# Substitutions in a nanobody directed at human N-alpha-acetyltransferase 20

Human N-alpha-acetyltransferase 20 is the catalytic subunit of NatB, a complex that acetylates protein N-termini. The site considered here combines a helical surface rich in aromatic and aliphatic residues with neighbouring loops.

Target sequence: MTTLRAFTCDDLFRFNNINLDPLTETYGIPFYLQYLAHWPEYFIVAEAPGGELMGYIMGKAEGSVAREEWHGHVTALSVAPEFRRLGLAAKLMELLEEISERKGGFFVDLFVRVSNQVAVNMYKQLGYSVYRTVIEYYSASNGEPDEDAYDMRKALSRDTEKKSIIPLPHPVRPEDIE

Starting nanobody (VHH) sequence: QVQLVESGGGLVQPGGSLRLSCAASGFTFRKSEMNWVRQPPGKGLEWVSGISGGNRDKVYADSVEGRFTIIRDNDKKMVYLQMTSLKTEDTAVYYCAKDNGNGGSNPEEEFDHEGQGTQVTVSS

The two are predicted to dock like this:
Amino acid sequence: MTTLRAFTCDDLFRFNNINLDPLTETYGIPFYLQYLAHWPEYFIVAEAPGGELMGYIMGKAEGSVAREEWHGHVTALSVAPEFRRLGLAAKLMELLEEISERKGGFFVDLFVRVSNQVAVNMYKQLGYSVYRTVIEYYSASNGEPDEDAYDMRKALSRDTEKKSIIPLPHPVRPEDIE
Amino acid sequence: QVQLVESGGGLVQPGGSLRLSCAASGFTFRKSEMNWVRQPPGKGLEWVSGISGGNRDKVYADSVEGRFTIIRDNDKKMVYLQMTSLKTEDTAVYYCAKDNGNGGSNPEEEFDHEGQGTQVTVSS
């Protein structure tokens, strides 16, 4: 039976196969420790009965309450290749959405490469829609152009009029968000 | 050779604002995690904020969350720290630092900082 549990510091030394996916962004240890310290409830790992790590979600709560921008944010979501097609990504997303509901968020958002149509379609089936395009959000290597991201959102119950997901007409630069 | 040059510090009153700048050269800036650290008078280094190299994900220390904003401009190879609602506790020398990223699995990872820093003094 798959166990969904809090991610711990020890897991940072065990999640190699989950982070070998070239489309999963990785970070330095200090970055992960900030998430564990500030948003431990948003950092969830799926563990197989034998203790193998199957996937994880890492996120945070952020935004202005006064401007109705308080929300949950998915920073990383990854499922190891051998454990895909079990609905695990959807379960991890649902947990983050439930936590964001309890914290009184207006929406949940995430960034995804515009070229990653598999992930974009998955998020649409989970109720997310494109809110805006963020120009050159992802850094390329080897002289390739940087890649744009879709900023995708799903309104939560506190956003009764669905104002948070009304799409913006123009792309934005990364320095103009948040 | 890596160079990080901080600027924009000064003397401000509590509640004031400042924008710190960091000009970077000598390394692949677009892929590097960039950070601000500070050294209050008579104390050790304290991490303030970080911004990822592969995307623009941002994290902040509790003491500055909601008041400081980290920004990167990959074209200009610049990192900024926009500081608002400054407090006397924010008085420190501020350093721009890079993380090599390749050592991210080591729990004792050290920040590299090469500049002289920029002094921020918050005093009434």
């Amino acid at each position: 039976m798959t166990t969904l549990r809090a991610f711990t510091c020890d897991d940072l030394f065990r999640f190699n196969n989950i982070n070998l996916d070239p489309l999963t962004e990785t970070y330095g240890i200090p970055f992960y420790l900030q998430y564990l310290a500030h948003w431990p409830e948003y950092f969830i790992v799926a563990e197989a009965p034998g203790g193998e790590l199957m996937g994880y979600i890492m996120g945070k709560a952020e935004g202005s309450v006064a401007r109705e921008e308080w929300h949950g944010h998915v920073t990383a979501l990854s499922v190891a290749p051998e454990f895909r097609r079990l609905g695990l990504a959807a379960k991890l997303m649902e947990l983050l959405e439930e936590i964001s509901e309890r914290k009184g968020g207006f929406f949940v958002d995430l960034f995804v490469r515009v070229s990653n149509q598999v992930a974009v379609n998955m998020y649409k089936q989970l109720g997310y829609s494109v809110y805006r395009t963020v120009i050159e959000y992802y850094s390329a290597s080897n002289g390739e152009p940087d890649e744009d991201a879709y900023d995708m959102r799903k309104a939560l119950s506190r956003d009764t009029e669905k104002k948070s997901i009304i799409p913006l007409p123009h792309p934005v630069r990364p320095e103009d968000i948040e | 050779q890596v160079q990080l040059v901080e600027s924009g510090g000064g003397l401000v009153q509590p509640g004031g604002s400042l924008r710190l700048s960091c000009a970077a050269s000598g390394f692949t800036f677009r892929k590097s995690e960039m950070n601000w650290v500070r050294q209050p008078p008579g104390k050790g280094l304290e991490w303030v904020s970080g911004i990822s190299g592969g995307n623009r994900d941002k994290v902040y220390a509790d003491s500055v969350e909601g008041r400081f904003t980290i920004i990167r401009d990959n074209d200009k190879k610049m990192v900024y720290l926009q500081m608002t609602s400054l407090k006397t506790e924010d008085t420190a020398v501020y350093y721009c630092a890079k993380d090599n990223g390749n050592g991210g699995s080591n729990p004792e990872e050290e920040f590299d900082h090469e500049g002289q820093g920029t002094q921020v003094t918050v005093s009434s």

All structures and changes in binding come from a computational assessment of predicted interfaces, not from measurement. Residues are numbered sequentially along each chain rather than by an antibody scheme.

In the starting complex, binder residues 30, 31 and 53–56 meet the target loop around Y137 and S139, while binder W47, V59 and F111 lie against the target helix running from I29 to H38. Each mutant is compared with the reference, the best design up to that point.

## K31H/N106F

Binder K31 hydrogen-bonds to the backbone of target S139, and binder N106 grazes target I29. Our model suggests that K31H/N106F does not affect recognition of the target. The mutant cannot be placed reliably, so its contacts are unknown, and the starting design remains the reference.

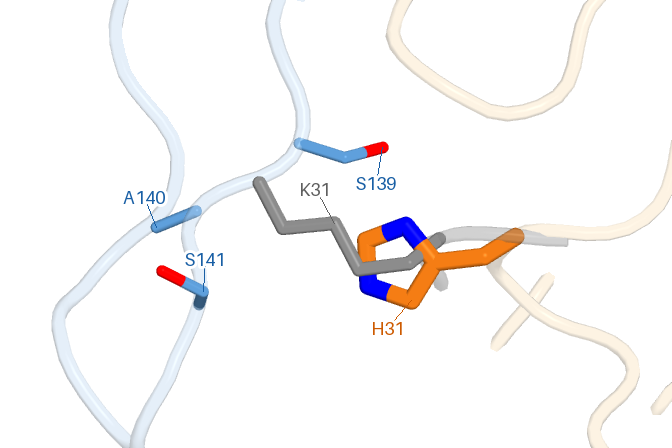
K31H beside target S139, A140 and S141, with the old side chain in gray, the new one in orange and target residues in blue. Here and below, any dashes link polar atoms that lie close in one sampled model; the description keeps to bonds found in a majority of the models.

## G103Y

Binder G103 has no consistent contact with the target. The prediction for G103Y is, in short, likely no change. The modelled complex is too uncertain to show whether the added ring finds a partner, and the substitution is not kept.

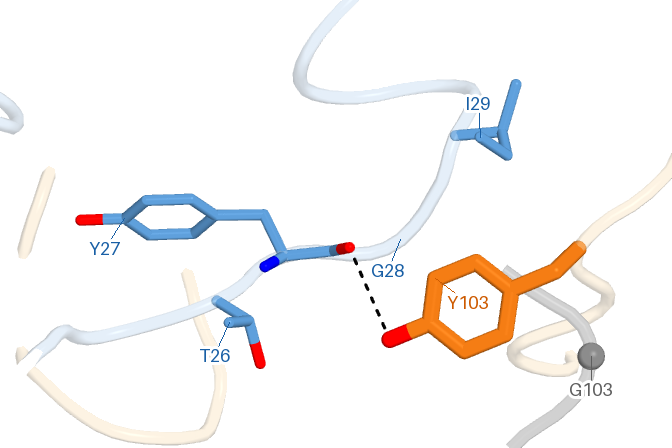
G103Y with target T26, Y27, G28 and I29.

## N55Y

Binder N55 hydrogen-bonds to target Y27 and rests against Y137 and Y138. With N55Y in place, the binder is predicted to hold the target more loosely, so N55 stays. No dependable structure emerges, although a rigid ring may be hard to fit among these target tyrosines.

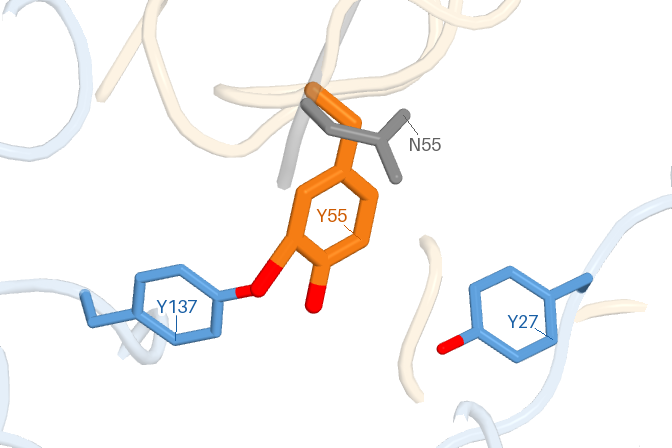
N55Y near target Y27 and Y137, with the old binder superimposed on the new pose.

## G54R

Binder G54 shares a main-chain hydrogen bond with target S139. The model suggests that G54R leaves recognition unchanged, and it is not retained. Arginine preserves that bond and adds one to target T26, while binder K31 and R56 rearrange their hydrogen bonds. These gains and losses may roughly cancel.

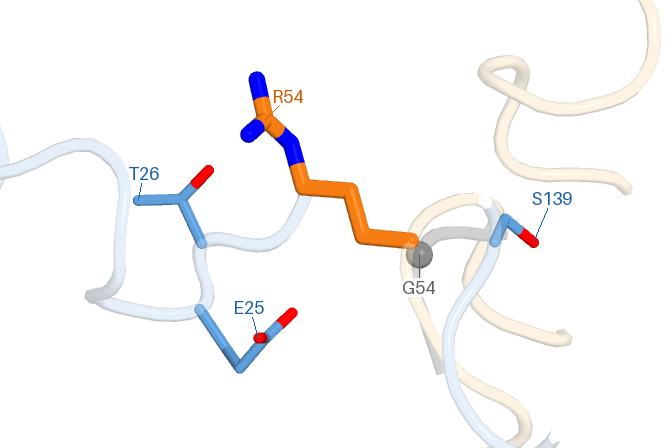
G54R with target E25, T26 and S139.

## R30Y

Binder R30 forms a salt bridge with target D146 and a backbone hydrogen bond to target S139. For R30Y, the computed result is likely worse binding, and R30 stays. The mutant's placement is uncertain, but neutral tyrosine cannot form the salt bridge, a plausible cause of the decline.

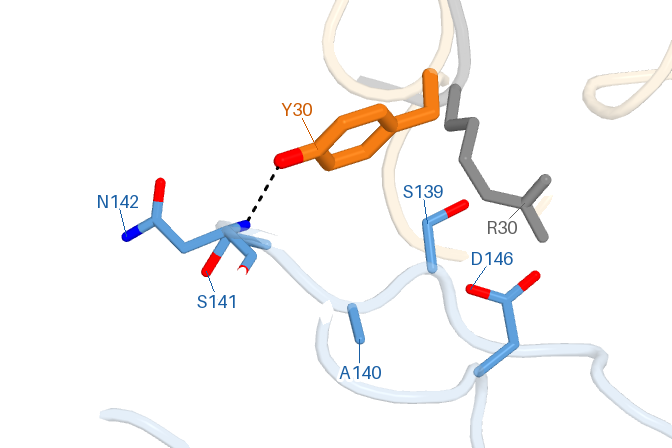
R30Y with target S139 to N142 and D146.

## G54R/R56G

Binder G54 bonds to the main chain of target S139. Binder R56 hydrogen-bonds to the backbone of target E136 and Y137 and lies against Y137 and P174. With both substituted, the binder is expected to bind more loosely, and the pair is dropped. No reliable pose is available. Because G54R alone is neutral, R56G is the likelier cause, perhaps through lost packing and a more flexible loop.

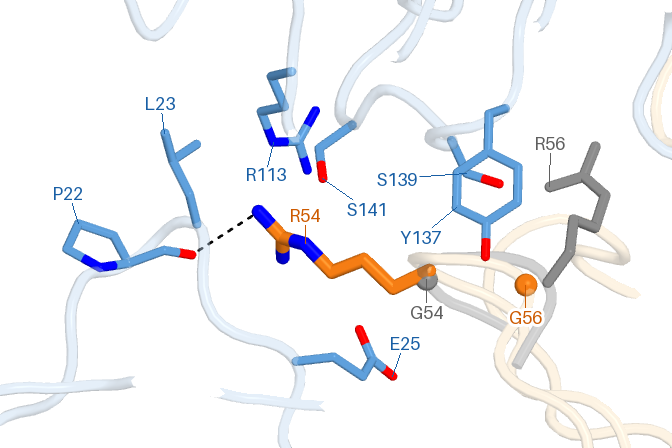
G54R/R56G with target residues including E25, R113, Y137 and S139.

## G50W

Binder G50 makes only marginal contact with target F31. Our model suggests that G50W hinders recognition, so glycine is retained. The complex is poorly defined and offers no contacts to explain this, though there may be too little room for an indole.

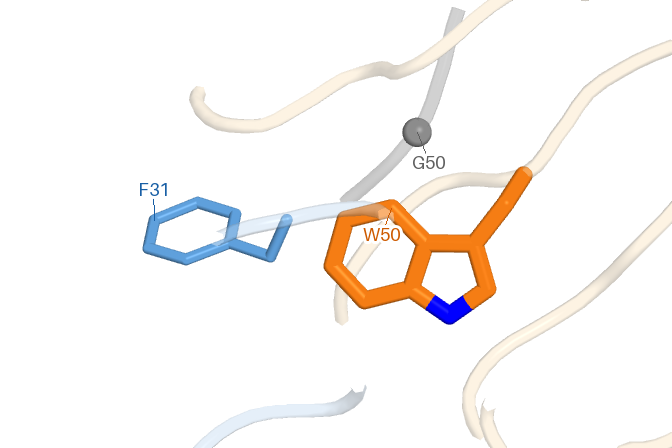
G50W beside target F31.

## S105E

Binder S105 just reaches target I29. In brief, S105E likely makes no difference to predicted binding. The new carboxylate cannot be located with confidence relative to the target, and the starting design is still the reference.

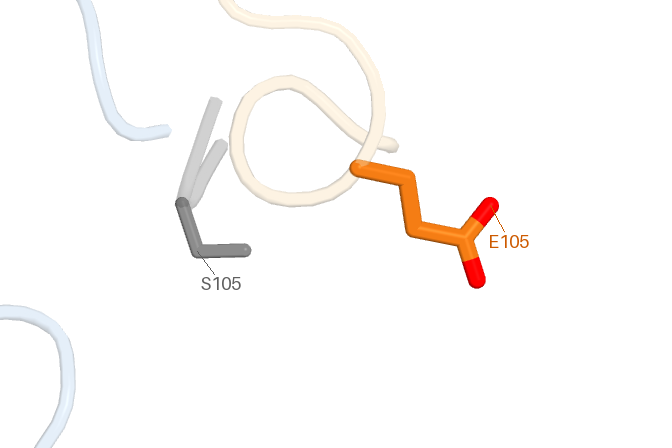
S105E, with the old binder overlaid on the new pose and no target residue near enough to draw.

## K31R

Binder K31 donates a hydrogen bond to the backbone of target S139. Once K31R is introduced, the binder is predicted to bind slightly more tightly, and this mutant becomes the reference. R31 keeps the bond and also leans on target S141, possibly helped by its broad, flat guanidinium group. Elsewhere, binder R56 and D57 gain hydrogen bonds to target S139 and Y137, respectively, while some packing against target Q34 and H38 is lost.

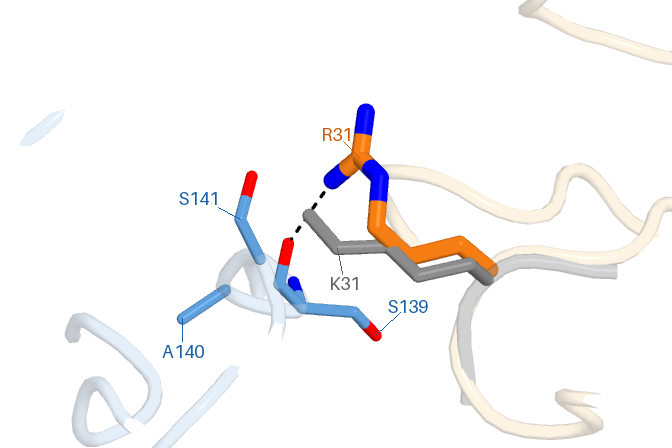
K31R with target S139, A140 and S141.

## N55R/E110W

Binder N55 sits among target Y27, Y137 and Y138, and binder E110 rests on target P30. The model suggests that N55R/E110W does not alter recognition, and the pair is not kept. R55 retains those partners and adds target E25 and T75, while W110 covers target P30 and L33. Binder E33 and R56 lose packing against target Y27 and Y137, respectively, which may offset the additions.

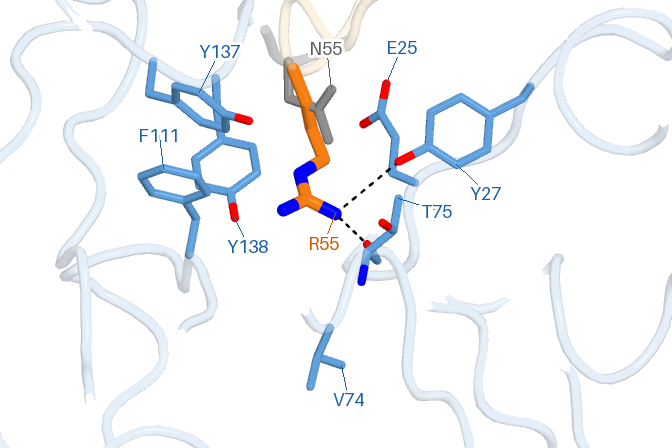
N55R among target residues including E25, Y27, T75, Y137 and Y138.

## G103Y on the K31R background

Binder G103 still lacks a stable target partner. The computed verdict for G103Y is likely no change, so the reference stands. The tyrosine lies across target G28, I29 and P30, but binder E33 and D57 give up contacts elsewhere. This surface packing may be too modest to yield a net gain.

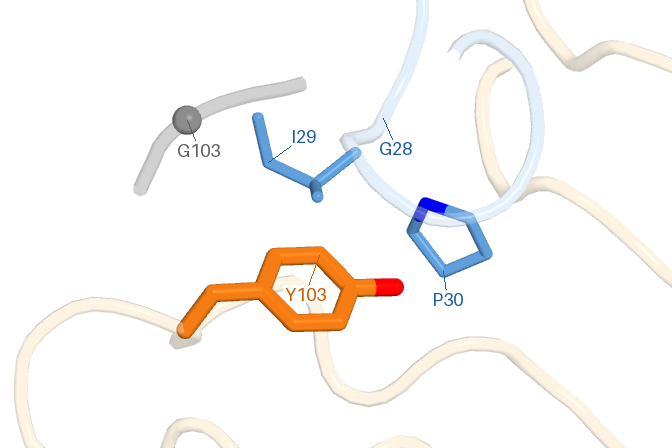
G103Y with target G28, I29 and P30, the old binder being laid over the new pose.

## R56M

Binder R56 hydrogen-bonds to target S139 and the Y137 backbone, and contacts Y137 and P174. Carrying R56M, the binder is predicted to bind as before, and R56 stays. Methionine maintains the packing and bonds to target Y137 through its main chain. Together with the G54R/R56G result, this suggests that a long side chain matters more here than charge.

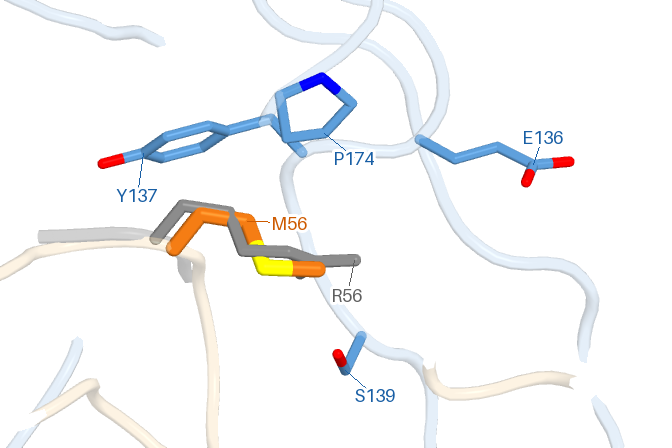
R56M with target E136, Y137, S139 and P174.

## E110W

Binder E110 places an acidic side chain against the nonpolar ring of target P30. Our model suggests that E110W enhances recognition, making K31R/E110W the reference. Tryptophan spans target P30 and L33, and binder V59 regains contact with target Q34. The indole probably suits this hydrophobic helix face better than a carboxylate does. By comparison, N55R appears to have masked the benefit in the earlier pair.

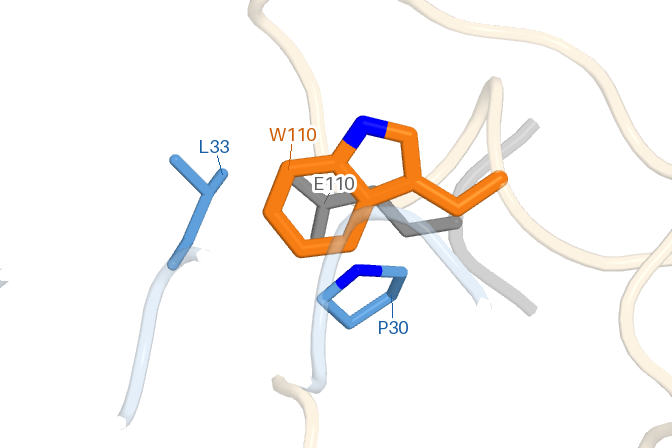
E110W against target P30 and L33.

## G54L

Binder G54 engages target S139 through the backbone alone. For G54L, the prediction is likely weaker binding, and it is discarded. Leucine keeps that bond and contacts target E25, T26 and Y27, but hydrogen bonds from binder R30 to target S139 and binder E33 to target G28 disappear. A branched, nonpolar side chain may disturb its surroundings in a way that flexible, polar arginine avoids.

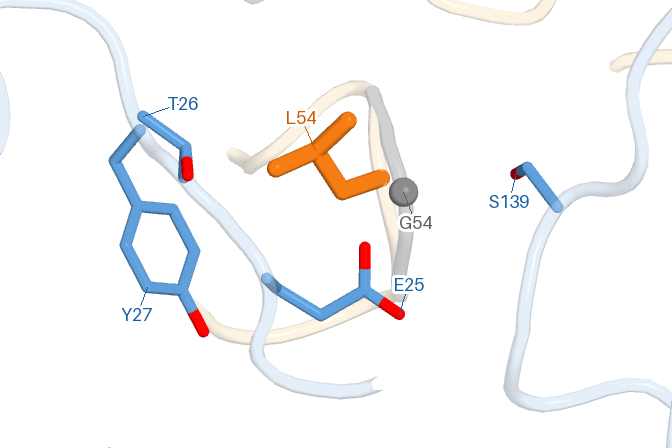
G54L with target E25, T26, Y27 and S139.

## N102V/G103Y

Binder N102 and G103 both brush target I29. With N102V/G103Y, the binder is expected to bind as before, and neither substitution is carried forward. V102 finds no lasting partner, Y103 again lies over target G28, I29 and P30, and binder D62 loses its hydrogen bond to target H38. This placement of the ring seems to add little.

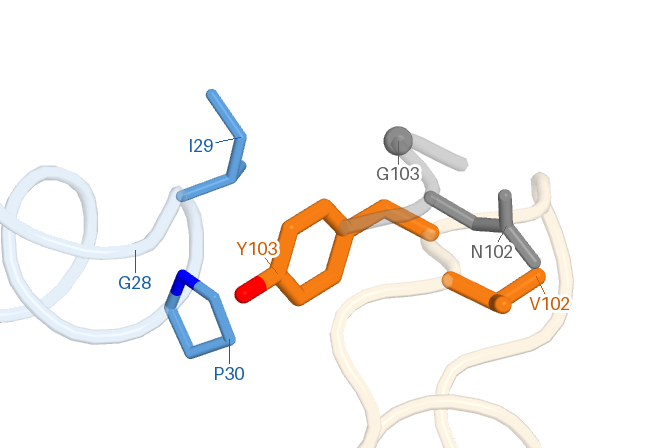
N102V/G103Y with target G28, I29 and P30.

## R30Y on the K31R/E110W background

Binder R30 still pairs with target D146 and bonds through its backbone to target S139. The model suggests that R30Y impairs recognition here too, so the reference stands. Y30 hydrogen-bonds to target E136 and D146, but the binder shifts, losing the contacts of its E33 with target G28 and its S52 with target Y27. Neutral hydrogen bonds appear to be a poor replacement for the charge pair.

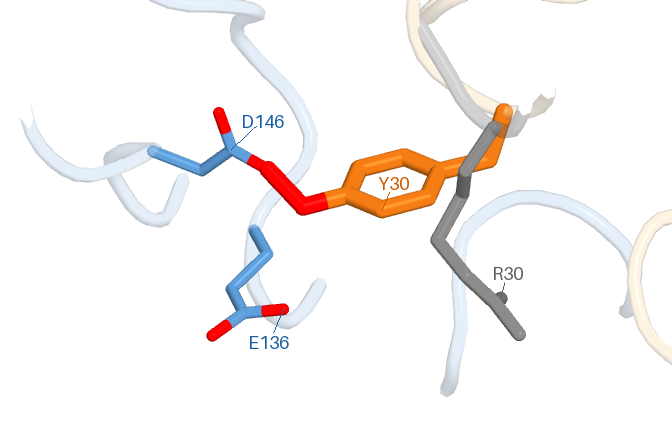
R30Y near target E136 and D146, with the old binder superimposed on the new pose.

## N55R/G103Y

Binder N55 contacts target Y27, Y137 and Y138, while binder G103 skims target I29. The short reading for N55R/G103Y is likely no change in predicted binding, and the pair is set aside. R55 again extends to target E25 and T75, and Y103 rests on target I29. Binder R56 loses hydrogen bonds to target E136, Y137 and S139, suggesting that the adjacent arginines compete.

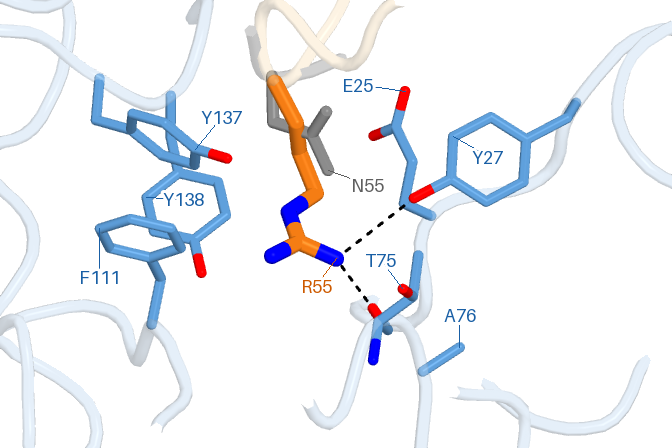
N55R with target residues including E25, Y27, T75, Y137 and Y138.

## G103Y/G104S

Binder G103 lightly touches target I29, and binder G104 has no regular target contact. Once G103Y/G104S is introduced, the binder is predicted to bind far more tightly, and this mutant becomes the reference. Y103 now nestles among target L12, N16, I29 and Y32, hydrogen-bonding to N16 and the Y27 backbone. S104 only grazes target F13 and I29. Binder D57 also exchanges its links to target Y35 and K60 for contacts with Y27.

Earlier mutants containing Y103 are neutral, so serine may restrict the loop and steer the ring into this pocket. G104S is not tested alone, however, and the gain belongs to the pair.

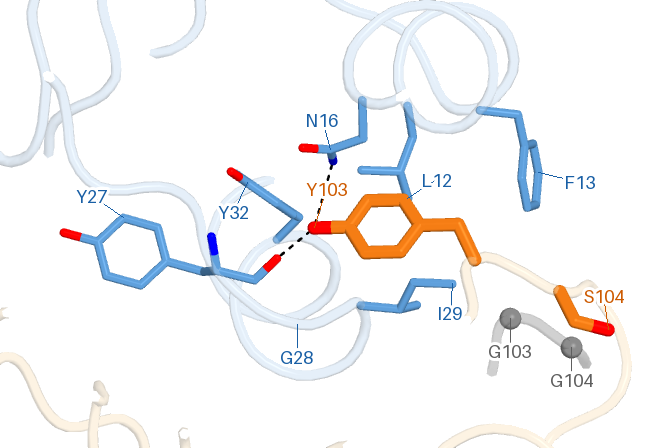
G103Y/G104S with target L12, F13, N16, Y27, G28, I29 and Y32.

## V59F/Y103M

Binder V59 lies against target F31, Q34 and Y35, and binder Y103 both packs and hydrogen-bonds in the pocket beside target N16. Our model suggests that V59F/Y103M strongly hinders recognition, and the pair is rejected. F59 reaches further, to target H38 and W39, while M103 contacts target L12, F15, I29 and Y32 without hydrogen bonding. The binder moves, and its R30 and G53 lose their backbone bonds to target S139. The missing phenol, the extra bulk at position 59, or both could be responsible.

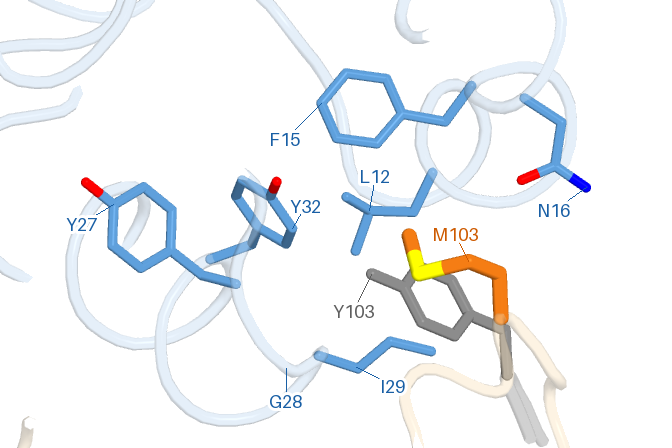
Y103M with target residues including L12, F15, N16, I29 and Y32.

## K31R/G103Y/G104S/E110W

The best design overall carries K31R/G103Y/G104S/E110W. It is predicted to bind far better than the starting nanobody, and its interface is modelled with confidence.

Final sequence: QVQLVESGGGLVQPGGSLRLSCAASGFTFRRSEMNWVRQPPGKGLEWVSGISGGNRDKVYADSVEGRFTIIRDNDKKMVYLQMTSLKTEDTAVYYCAKDNGNYSSNPEEWFDHEGQGTQVTVSS

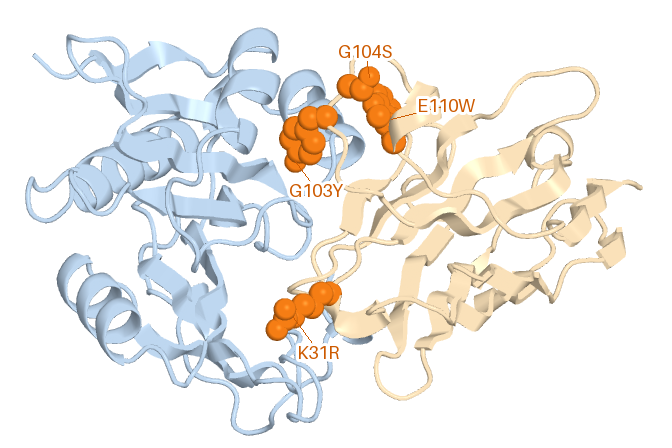
The whole final complex, with the target in pale blue, the binder in pale orange and side chains that differ from the start as orange spheres.

On the target's helical surface, the predictions favor aromatic side chains at binder positions 103 and 110. Tryptophan at 110 covers target I29, P30 and L33. Tyrosine at 103, accompanied by serine at 104, supplies both packing and hydrogen bonds around target L12, N16 and Y32. With glycine at 104, the same tyrosine brings no evident benefit.

Along the target's loops, the predictions favor preserving the polar network. This means arginine at binder position 30 to pair with target D146 and, as a slight preference, arginine at 31 beside target S141. Binder G53 and G54 provide backbone bonds to target S139, and N55 fits among the target tyrosines. Position 56 appears to need a long side chain, arginine or methionine, against target Y137 and P174.

The predictions disfavor R30Y, G50W, G54L and N55Y, along with the pairs G54R/R56G and V59F/Y103M. Added contacts are a poor guide by themselves, since larger side chains often gain them at the expense of existing hydrogen bonds to the target's loops.